# Design review: a nanobody against a Bacillota AAA family ATPase

Target ATPase, possibly a single domain: MIERPLYLDKIMPFVDTPFVKILTGVRRCGKSTILKMIIKKLREEKHVDDEQILSYRFDSMEYEDMTTKELYLEIKSKILQPKKTYLFLDEIQEIEGWEKVVNTLASDFDVDIYI

Starting nanobody, numbered sequentially: EVQLQASGGGLVQAGGSLRLSCAASRSISSFLSTGWYRQAPGKQRELVASIFSSGRIFYPDSVKGRFAISRDNAENTVYLQMNSLKPEDTAVYYCNTRYDADTEFWGQGTQVTVSS

A model of the two together, with the target as the first chain:
């Protein structure tokens, strides 16, 4: 459990901006905790509905042979319009070519992305 | 809370077939994925089939071509058709739904035993 919310203080000012939020300098076991804390703050302080939050962790075996096209289509199928979607893409480096997918989603949709 | 009821296990000869069913207590189309795992004695639980909300399907090589996952969204039920069964397929089979990165639900297992 993270006792110090310093990482949140750095990230929360960028919520709802067009920048992709990349959590760097965070140990992997602590990164997932910080992503959960961001989700909690979105619900409690920004009143984001659960249906607007889409979170994935890509180190699961079910993604092993997923192509970039398949990943894009999977995420697209879950994006709600016209409401903004908050995307949490943990371990996305497990997917070859993930940068193109993230950039395309950011360009094509009203999304707020956290990596 | 999601409840999952798995059924269809049993004893079958090698080369035979079984069909497993997993009935969910609420809509399965709203989850990221629904799938089947198995665990044999002394082994880790392993994924054998997954179907995403988009309809994309994954199989590991060990069952590819022999197992087929399908779903009926109107009945909130996911199926696993298991063909060409081998003694190595003997395990407890569990159905699972994945709601998000950290939230998943499991059914109780159903035993599949394949005799030679």
């Amino acid at each position: 459990m993270i006792e110090r919310p310093l990482y949140l203080d750095k990230i929360m000012p960028f919520v709802d901006t067009p920048f992709v939020k990349i959590l760097t300098g965070v140990r992997r076991c602590g990164k997932s905790t910080i992503l959960k804390m961001i989700i909690k703050k979105l619900r409690e302080e920004k009143h984001v509905d659960d249906e607007q939050i889409l979170s994935y962790r890509f180190d699961s075996m079910e993604y092993e042979d997923m192509t970039t096209k398949e990943l894009y289509l999977e995420i697209k199928s879950k994006i709600l319009q016209p409401k903004k979607t908050y995307l949490f893409l943990d371990e996305i480096q497990e997917i070859e070519g993930w940068e193109k997918v993230v950039n395309t989603l950011a360009s094509d949709f009203d999304v707020d992305i956290y990596i | 809370e999601v409840q999952l009821q798995a059924s269809g296990g049993g004893l079958v000869q090698a080369g035979g077939s079984l069909r497993l069913s997993c009935a969910a207590s609420r809509s399965i189309s709203s989850f990221l994925s629904t799938g089947w795992y198995r665990q044999a004695p002394g082994k880790q639980r392993e994924l054998v089939a997954s179907i995403f909300s988009s309809g994309r399907i994954f199989y590991p090589d060990s069952v590819k071509g022999r197992f087929a996952i399908s779903r009926d969204n109107a009945e909130n039920t996911v199926y696993l058709q298991m063909n060409s069964l081998k003694p190595e397929d003997t395990a407890v089979y569990y159905c699972n739904t994945r709601y998000d990165a950290d939230t998943e639900f499991w059914g109780q297992g159903t035993q599949v035993t394949v005799s030679s």

All structures here are predictions, and every effect on binding is computed from them rather than measured.

## Trial 1

Set against the starting design, L32I+S53A is predicted to bind better and becomes the baseline. In CDR1, Ile32 rests on target Tyr56 as leucine did. In CDR2, Ala53 replaces a loosely engaged serine, packs against target Lys78 and makes a backbone hydrogen bond to target Glu74. That closer fit may explain the gain, though neither mutation is tested alone.

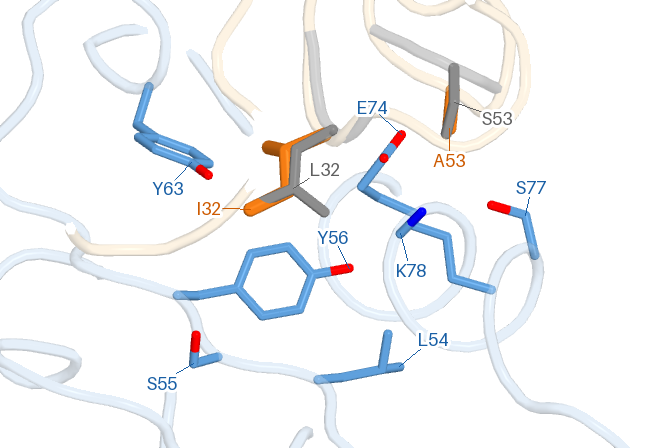
L32I+S53A, with old side chains in gray, new ones in orange, and target residues including Tyr56, Glu74 and Lys78 in blue. These views use one predicted model apiece and draw its polar contacts as dashes; the description keeps to bonds found in a majority of the models.

## Trial 2

For F52L+A101L, the predicted consequence for complex formation is a loss. Leu52 keeps most of phenylalanine's CDR2 contacts but no longer reaches target Met66. In CDR3, the bulkier Leu101 touches target Leu35 but gives up backbone pairing with the target strand at Ser55, while binder Asp102 loses its salt bridge to target Arg57. Either mutation could be responsible.

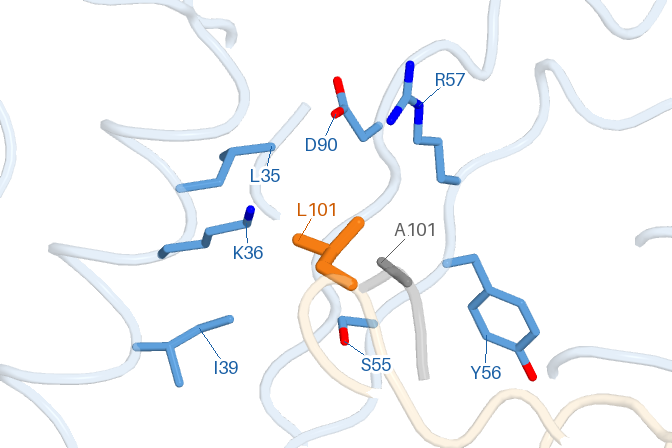
A101L beside target Leu35, Ser55, Tyr56 and Arg57.

## Trial 3

Given F31L+S33D+S50A+A101S, binding is expected to fall far short of the baseline. No reliable placement emerges, so only the old contacts offer clues. Binder Ser33 and Ser50 both hydrogen-bond to target Glu62. Aspartate would bring a like charge toward that carboxylate, and alanine would remove a donor.

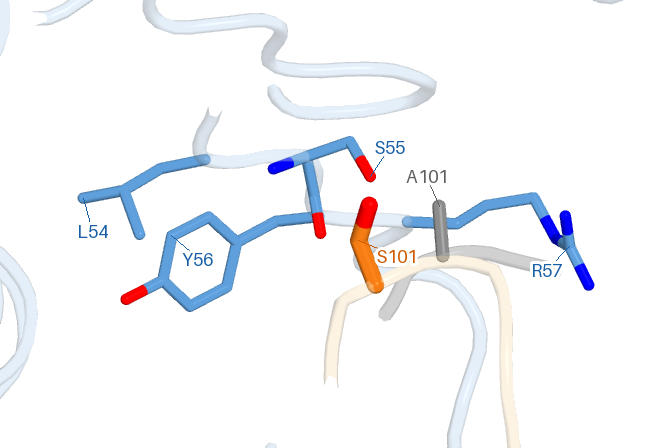
A101S laid onto the baseline pose, near target Ser55, Tyr56 and Arg57.

## Trial 4

Compared with the baseline, S50Y+R98S+A101H is predicted to bind far worse, and its docking is uncertain. Ser98 cannot reproduce the salt bridge from CDR3 Arg98 to target Glu62. Tyr50 and His101 also put rings where small side chains meet the target, which may cause crowding.

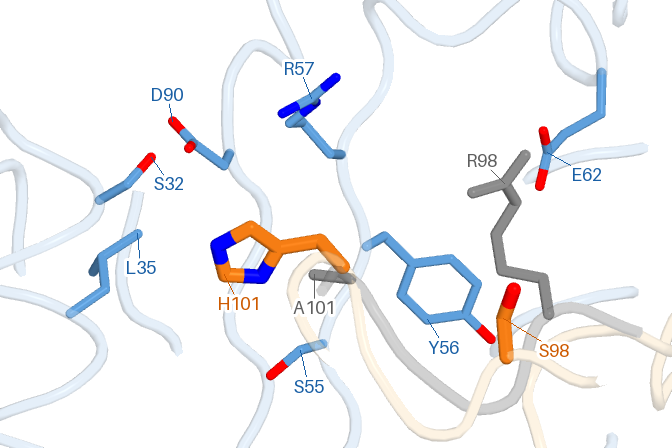
A101H+R98S with target Ser55, Arg57 and Glu62.

## Trial 5

S50G+F52I+R56N+A101P brings a large predicted loss in complex formation, with no trustworthy model of the contacts. In the baseline, CDR2 Arg56 forms salt bridges with target Asp65 and Glu70, which a short, neutral asparagine cannot do. Pro101 lacks an amide hydrogen and may disturb backbone pairing with target Ser55.

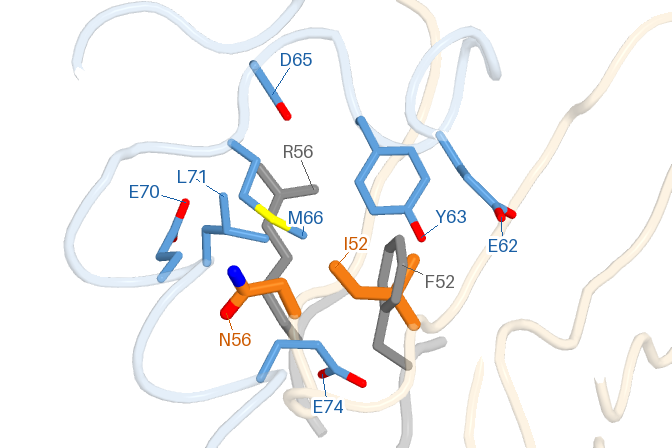
R56N+F52I laid onto the baseline pose, near target Tyr63, Asp65, Met66 and Glu70.

## Trial 6

With A53G+D100F, the variant is expected to trail the baseline by a wide margin. Gly53 loses alanine's hold on target Glu74 and Lys78. Phe100 finds new packing on target Asp50, Glu51 and Leu54, but its neighbour Ala101 comes away from target Ser55. The added surface seems a poor trade for these anchors.

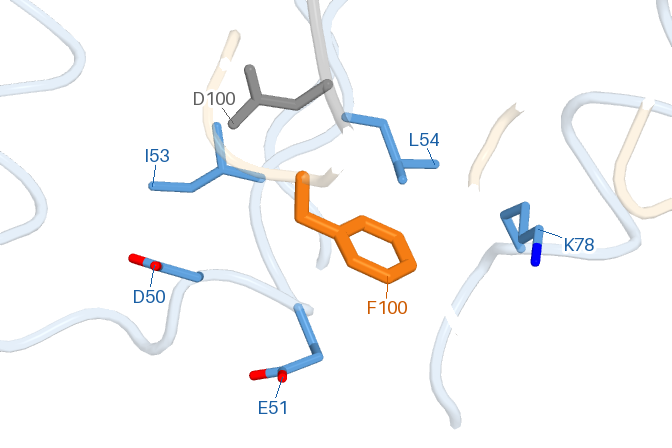
D100F near target Asp50, Glu51 and Leu54, with the old binder laid onto the new pose.

## Trial 7

Against the baseline, F52L+S54A+D100N is computed to be the better binder and is carried forward. Leu52 packs on target Tyr63 and Glu74, and Ala54 keeps its backbone bond to that glutamate while shedding serine's side-chain bond. Asn100, like aspartate, only grazes target Ser55, and binder Ser50 loses its bond to target Glu62. The contacts do not explain the gain, although removing a negative charge near an acidic surface may help.

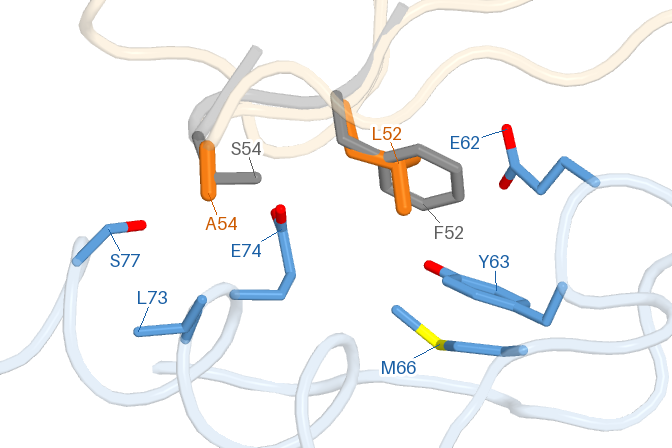
F52L+S54A beside target Glu62, Tyr63, Met66 and Glu74.

## Trial 8

The modelled effect of A101L+D102L on complex formation is a loss. Both leucines settle against target Lys36 and Ile39. This costs the backbone pairing of Ala101 with target Ser55 and the salt bridges of Asp102 with target Lys36 and Arg57. Hydrophobic contact on this patch apparently does not repay those polar bonds.

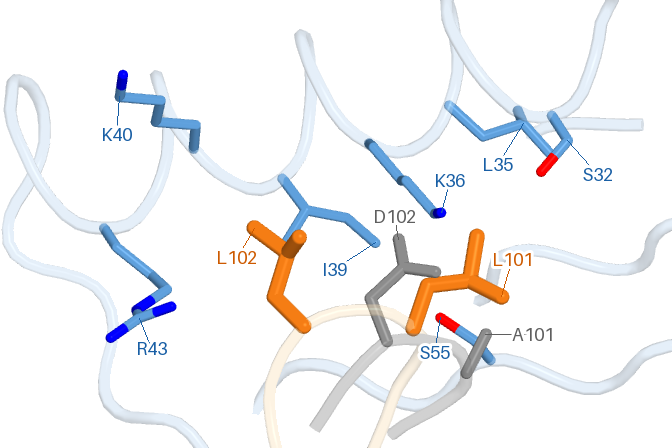
A101L+D102L near target Lys36, Ile39 and Ser55, with the old binder laid onto the new pose.

## Trial 9

Given F31Q+S50K+R98N+A101L, binding is expected to be far weaker than the baseline's. Lys50 forms a salt bridge to target Glu62, but the bridge from binder Arg98 and the hydrogen bond from binder Ser33 disappear. Leu101 only brushes target Ser55, and Gln31 stays peripheral. In this combination, relocating the positive charge does not appear to compensate.

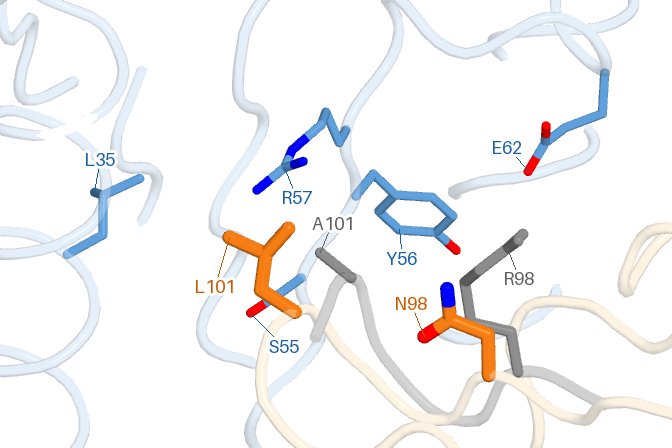
A101L+R98N with target Ser55, Arg57 and Glu62.

## Trial 10

Set against the baseline, S33K+Y99D+A101L+D102L is predicted to bind more strongly and replaces it. CDR3 shifts along the target strand: Leu101 now packs on target Asp50 and Ile53, and Leu102 on target Ser55 and Tyr56. Binder Asn100 hydrogen-bonds to the backbone of target Asp50 and Ile53 and takes over the pairing with Ser55.

Lys33 gives up serine's bond to target Glu62, and Asp99 has no stable partner. Yet the same leucines fare worse without these two mutations in trial 8, so one or both probably favor the new loop arrangement.

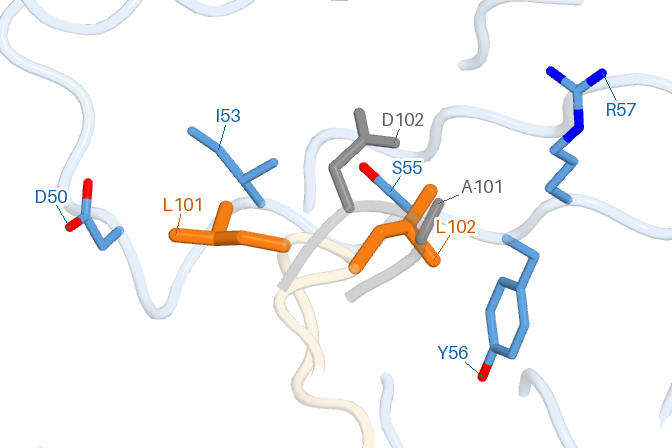
A101L+D102L near target Asp50, Ile53, Ser55 and Tyr56, with the old binder laid onto the new pose.

## Trial 11

For S29L+L52Y+A54L, the computed result is a loss in binding. Tyr52 adds a hydrogen bond to target Glu62, and Leu54 spreads onto target Leu73 and Ser77. Leu29 keeps its backbone bond to target Lys78, but binder Ser30 and Ile32 lose their hold on that lysine. Extra bulk in CDR2 may shift how CDR1 meets the helix.

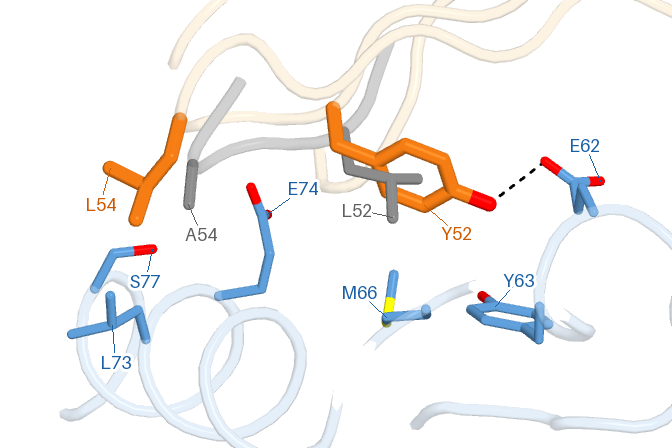
A54L+L52Y beside target Glu62, Leu73, Glu74 and Ser77.

## Trial 12

With S30Q+F58L, the variant is expected to roughly equal the baseline, which stays in place. Gln30 preserves the bond to target Lys78, plausibly because it comes from the backbone. In CDR2, Leu58 covers target Met61 and Glu62 as phenylalanine does, suggesting that the ring is dispensable.

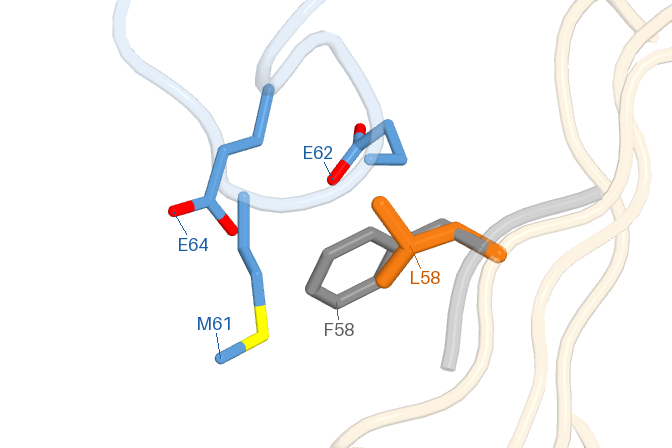
F58L beside target Met61, Glu62 and Glu64.

## Trial 13

Compared with the baseline, F31E+L52I+A54Y+F58T has far poorer predicted binding. The small, polar Thr58 loses the packing on target Met61 and Glu62. Tyr54 reaches target Leu73, but Ile52 leaves target Glu74, and binder Ala53 loses its bond there too. Glu31 stays at the margin. The overall picture suggests a poorly seated CDR2.

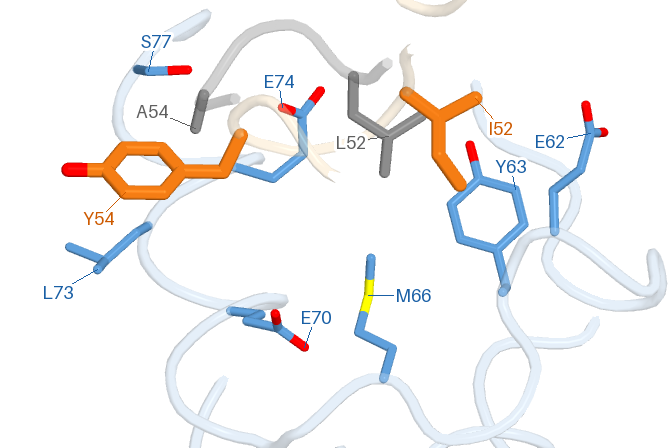
L52I+A54Y with target Glu62, Tyr63, Leu73 and Glu74.

## Trial 14

S50N+L101P+L102P carries a large predicted cost to complex formation. The prolines lose the leucines' contacts with target Ile53 and Tyr56, and binder Arg98 loses its salt bridge to target Glu62. Asn50, like serine, hardly engages. Proline's restricted backbone probably distorts CDR3, while its compact ring offers less reach.

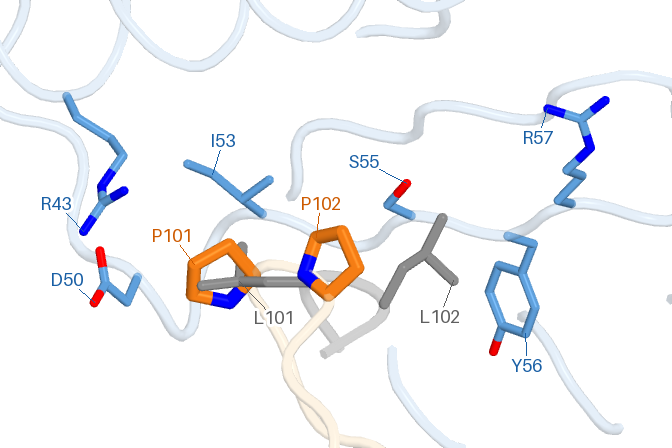
L101P+L102P along target Asp50, Ile53, Ser55 and Tyr56.

## Trial 15

Given L52Y+A53G+A54T+L101Q, binding is expected to drop far below the baseline. Tyr52, Thr54 and Gln101 add hydrogen bonds to target Glu62, Glu74 and Arg43, respectively. However, Gly53 lacks alanine's packing on target Lys78, and binder Phe58 leaves target Met61. Surface hydrogen bonds compete with water and may be worth less than the lost packing.

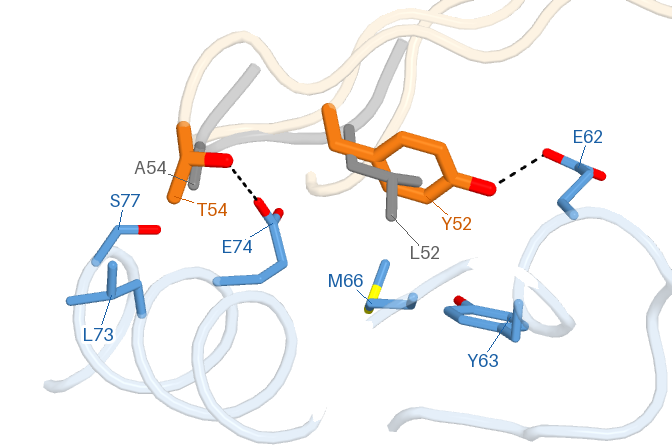
L52Y+A54T beside target Glu62, Tyr63, Leu73 and Glu74.

## Trial 16

Against the baseline, S30I+F31M+A53D is modelled as the weaker binder. Asp53 gains a salt bridge to target Lys78 and a hydrogen bond to target Ser77, while a backbone bond to that lysine passes from binder position 30 to Met31. These contacts leave the decline unexplained, though placing a carboxylate near target Glu74 could be costly.

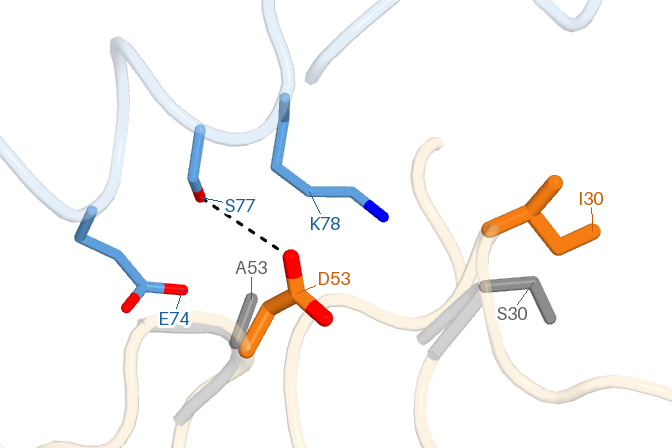
A53D+S30I with target Glu74, Ser77 and Lys78.

## Trial 17

The predicted consequence of I32Y+K33Q+R98E+N100R is a large loss in binding. Glu98 faces target Glu62 with a like charge in place of a salt bridge, and Tyr32 loses isoleucine's contacts with target Tyr56 and Lys78. These changes likely outweigh the hydrogen bonds from Gln33 to target Glu62 and Tyr63, and from Arg100 to the target backbone.

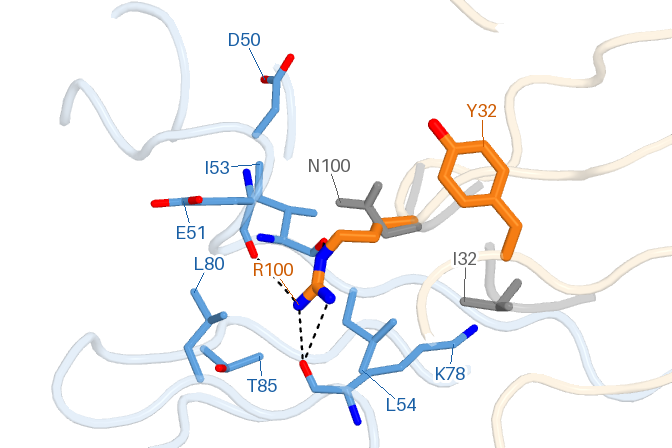
N100R+I32Y near target Glu51, Ile53, Leu54 and Lys78.

## Trial 18

With I32D+S50L, the variant is expected to bind much more weakly than the baseline. Asp32 trades hydrophobic packing for bonds to target Tyr63 and Lys78, but lies close to the negative target Glu74. Binder Ser29 and Ser30 lose their bonds to target Lys78, and Leu50 presses on target Glu62. Both charge repulsion and nonpolar bulk beside a carboxylate could contribute.

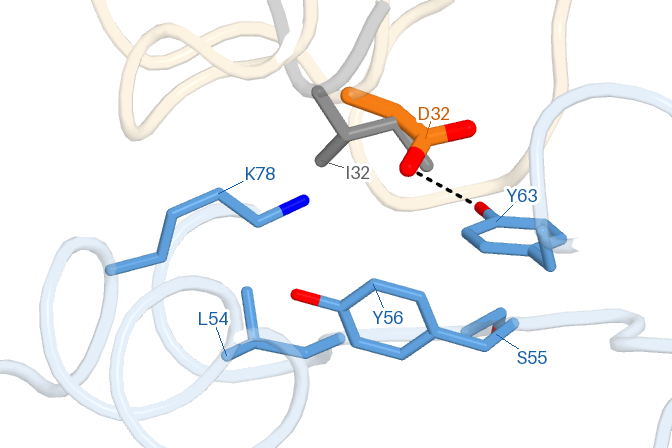
I32D beside target Tyr56, Tyr63 and Lys78.

## Final design

The best design comes from trial 10, includes the mutations of trials 1 and 7, and is predicted to bind far better than the start, with a confidently modelled interface.

Final sequence: EVQLQASGGGLVQAGGSLRLSCAASRSISSFIKTGWYRQAPGKQRELVASILAAGRIFYPDSVKGRFAISRDNAENTVYLQMNSLKPEDTAVYYCNTRDNLLTEFWGQGTQVTVSS

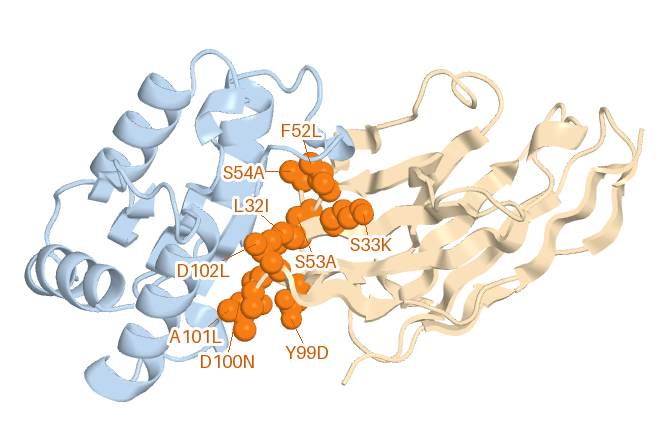
The final complex, with the target in pale blue, the binder in pale orange and mutated side chains as orange spheres.

## What this target wants from a binder

Every trial combines mutations, so preferences at single positions are inferences. Along the target strand from Ile53 to Tyr56, the predictions favor backbone hydrogen bonds with hydrophobic packing alongside, supplied by binder Asn100, Leu101 and Leu102. The leucine pair is favored only when accompanied by S33K+Y99D.

Around target Tyr63, Glu74 and Lys78, they favor aliphatic binder residues: Ile32, Leu52 and the small Ala53 and Ala54, supported by backbone bonds from positions 29 and 30. Binder Arg98 and Arg56 supply positive charge for target Glu62 and Glu70, respectively, and either phenylalanine or leucine suits position 58.

The predictions disfavor combinations that replace binder Arg98 or Ser50, put aspartate or tyrosine at 32, put glycine at 53, enlarge Ala54 or introduce proline into CDR3. Extra polar contacts are a poor guide to predicted binding when they displace packing or backbone bonds.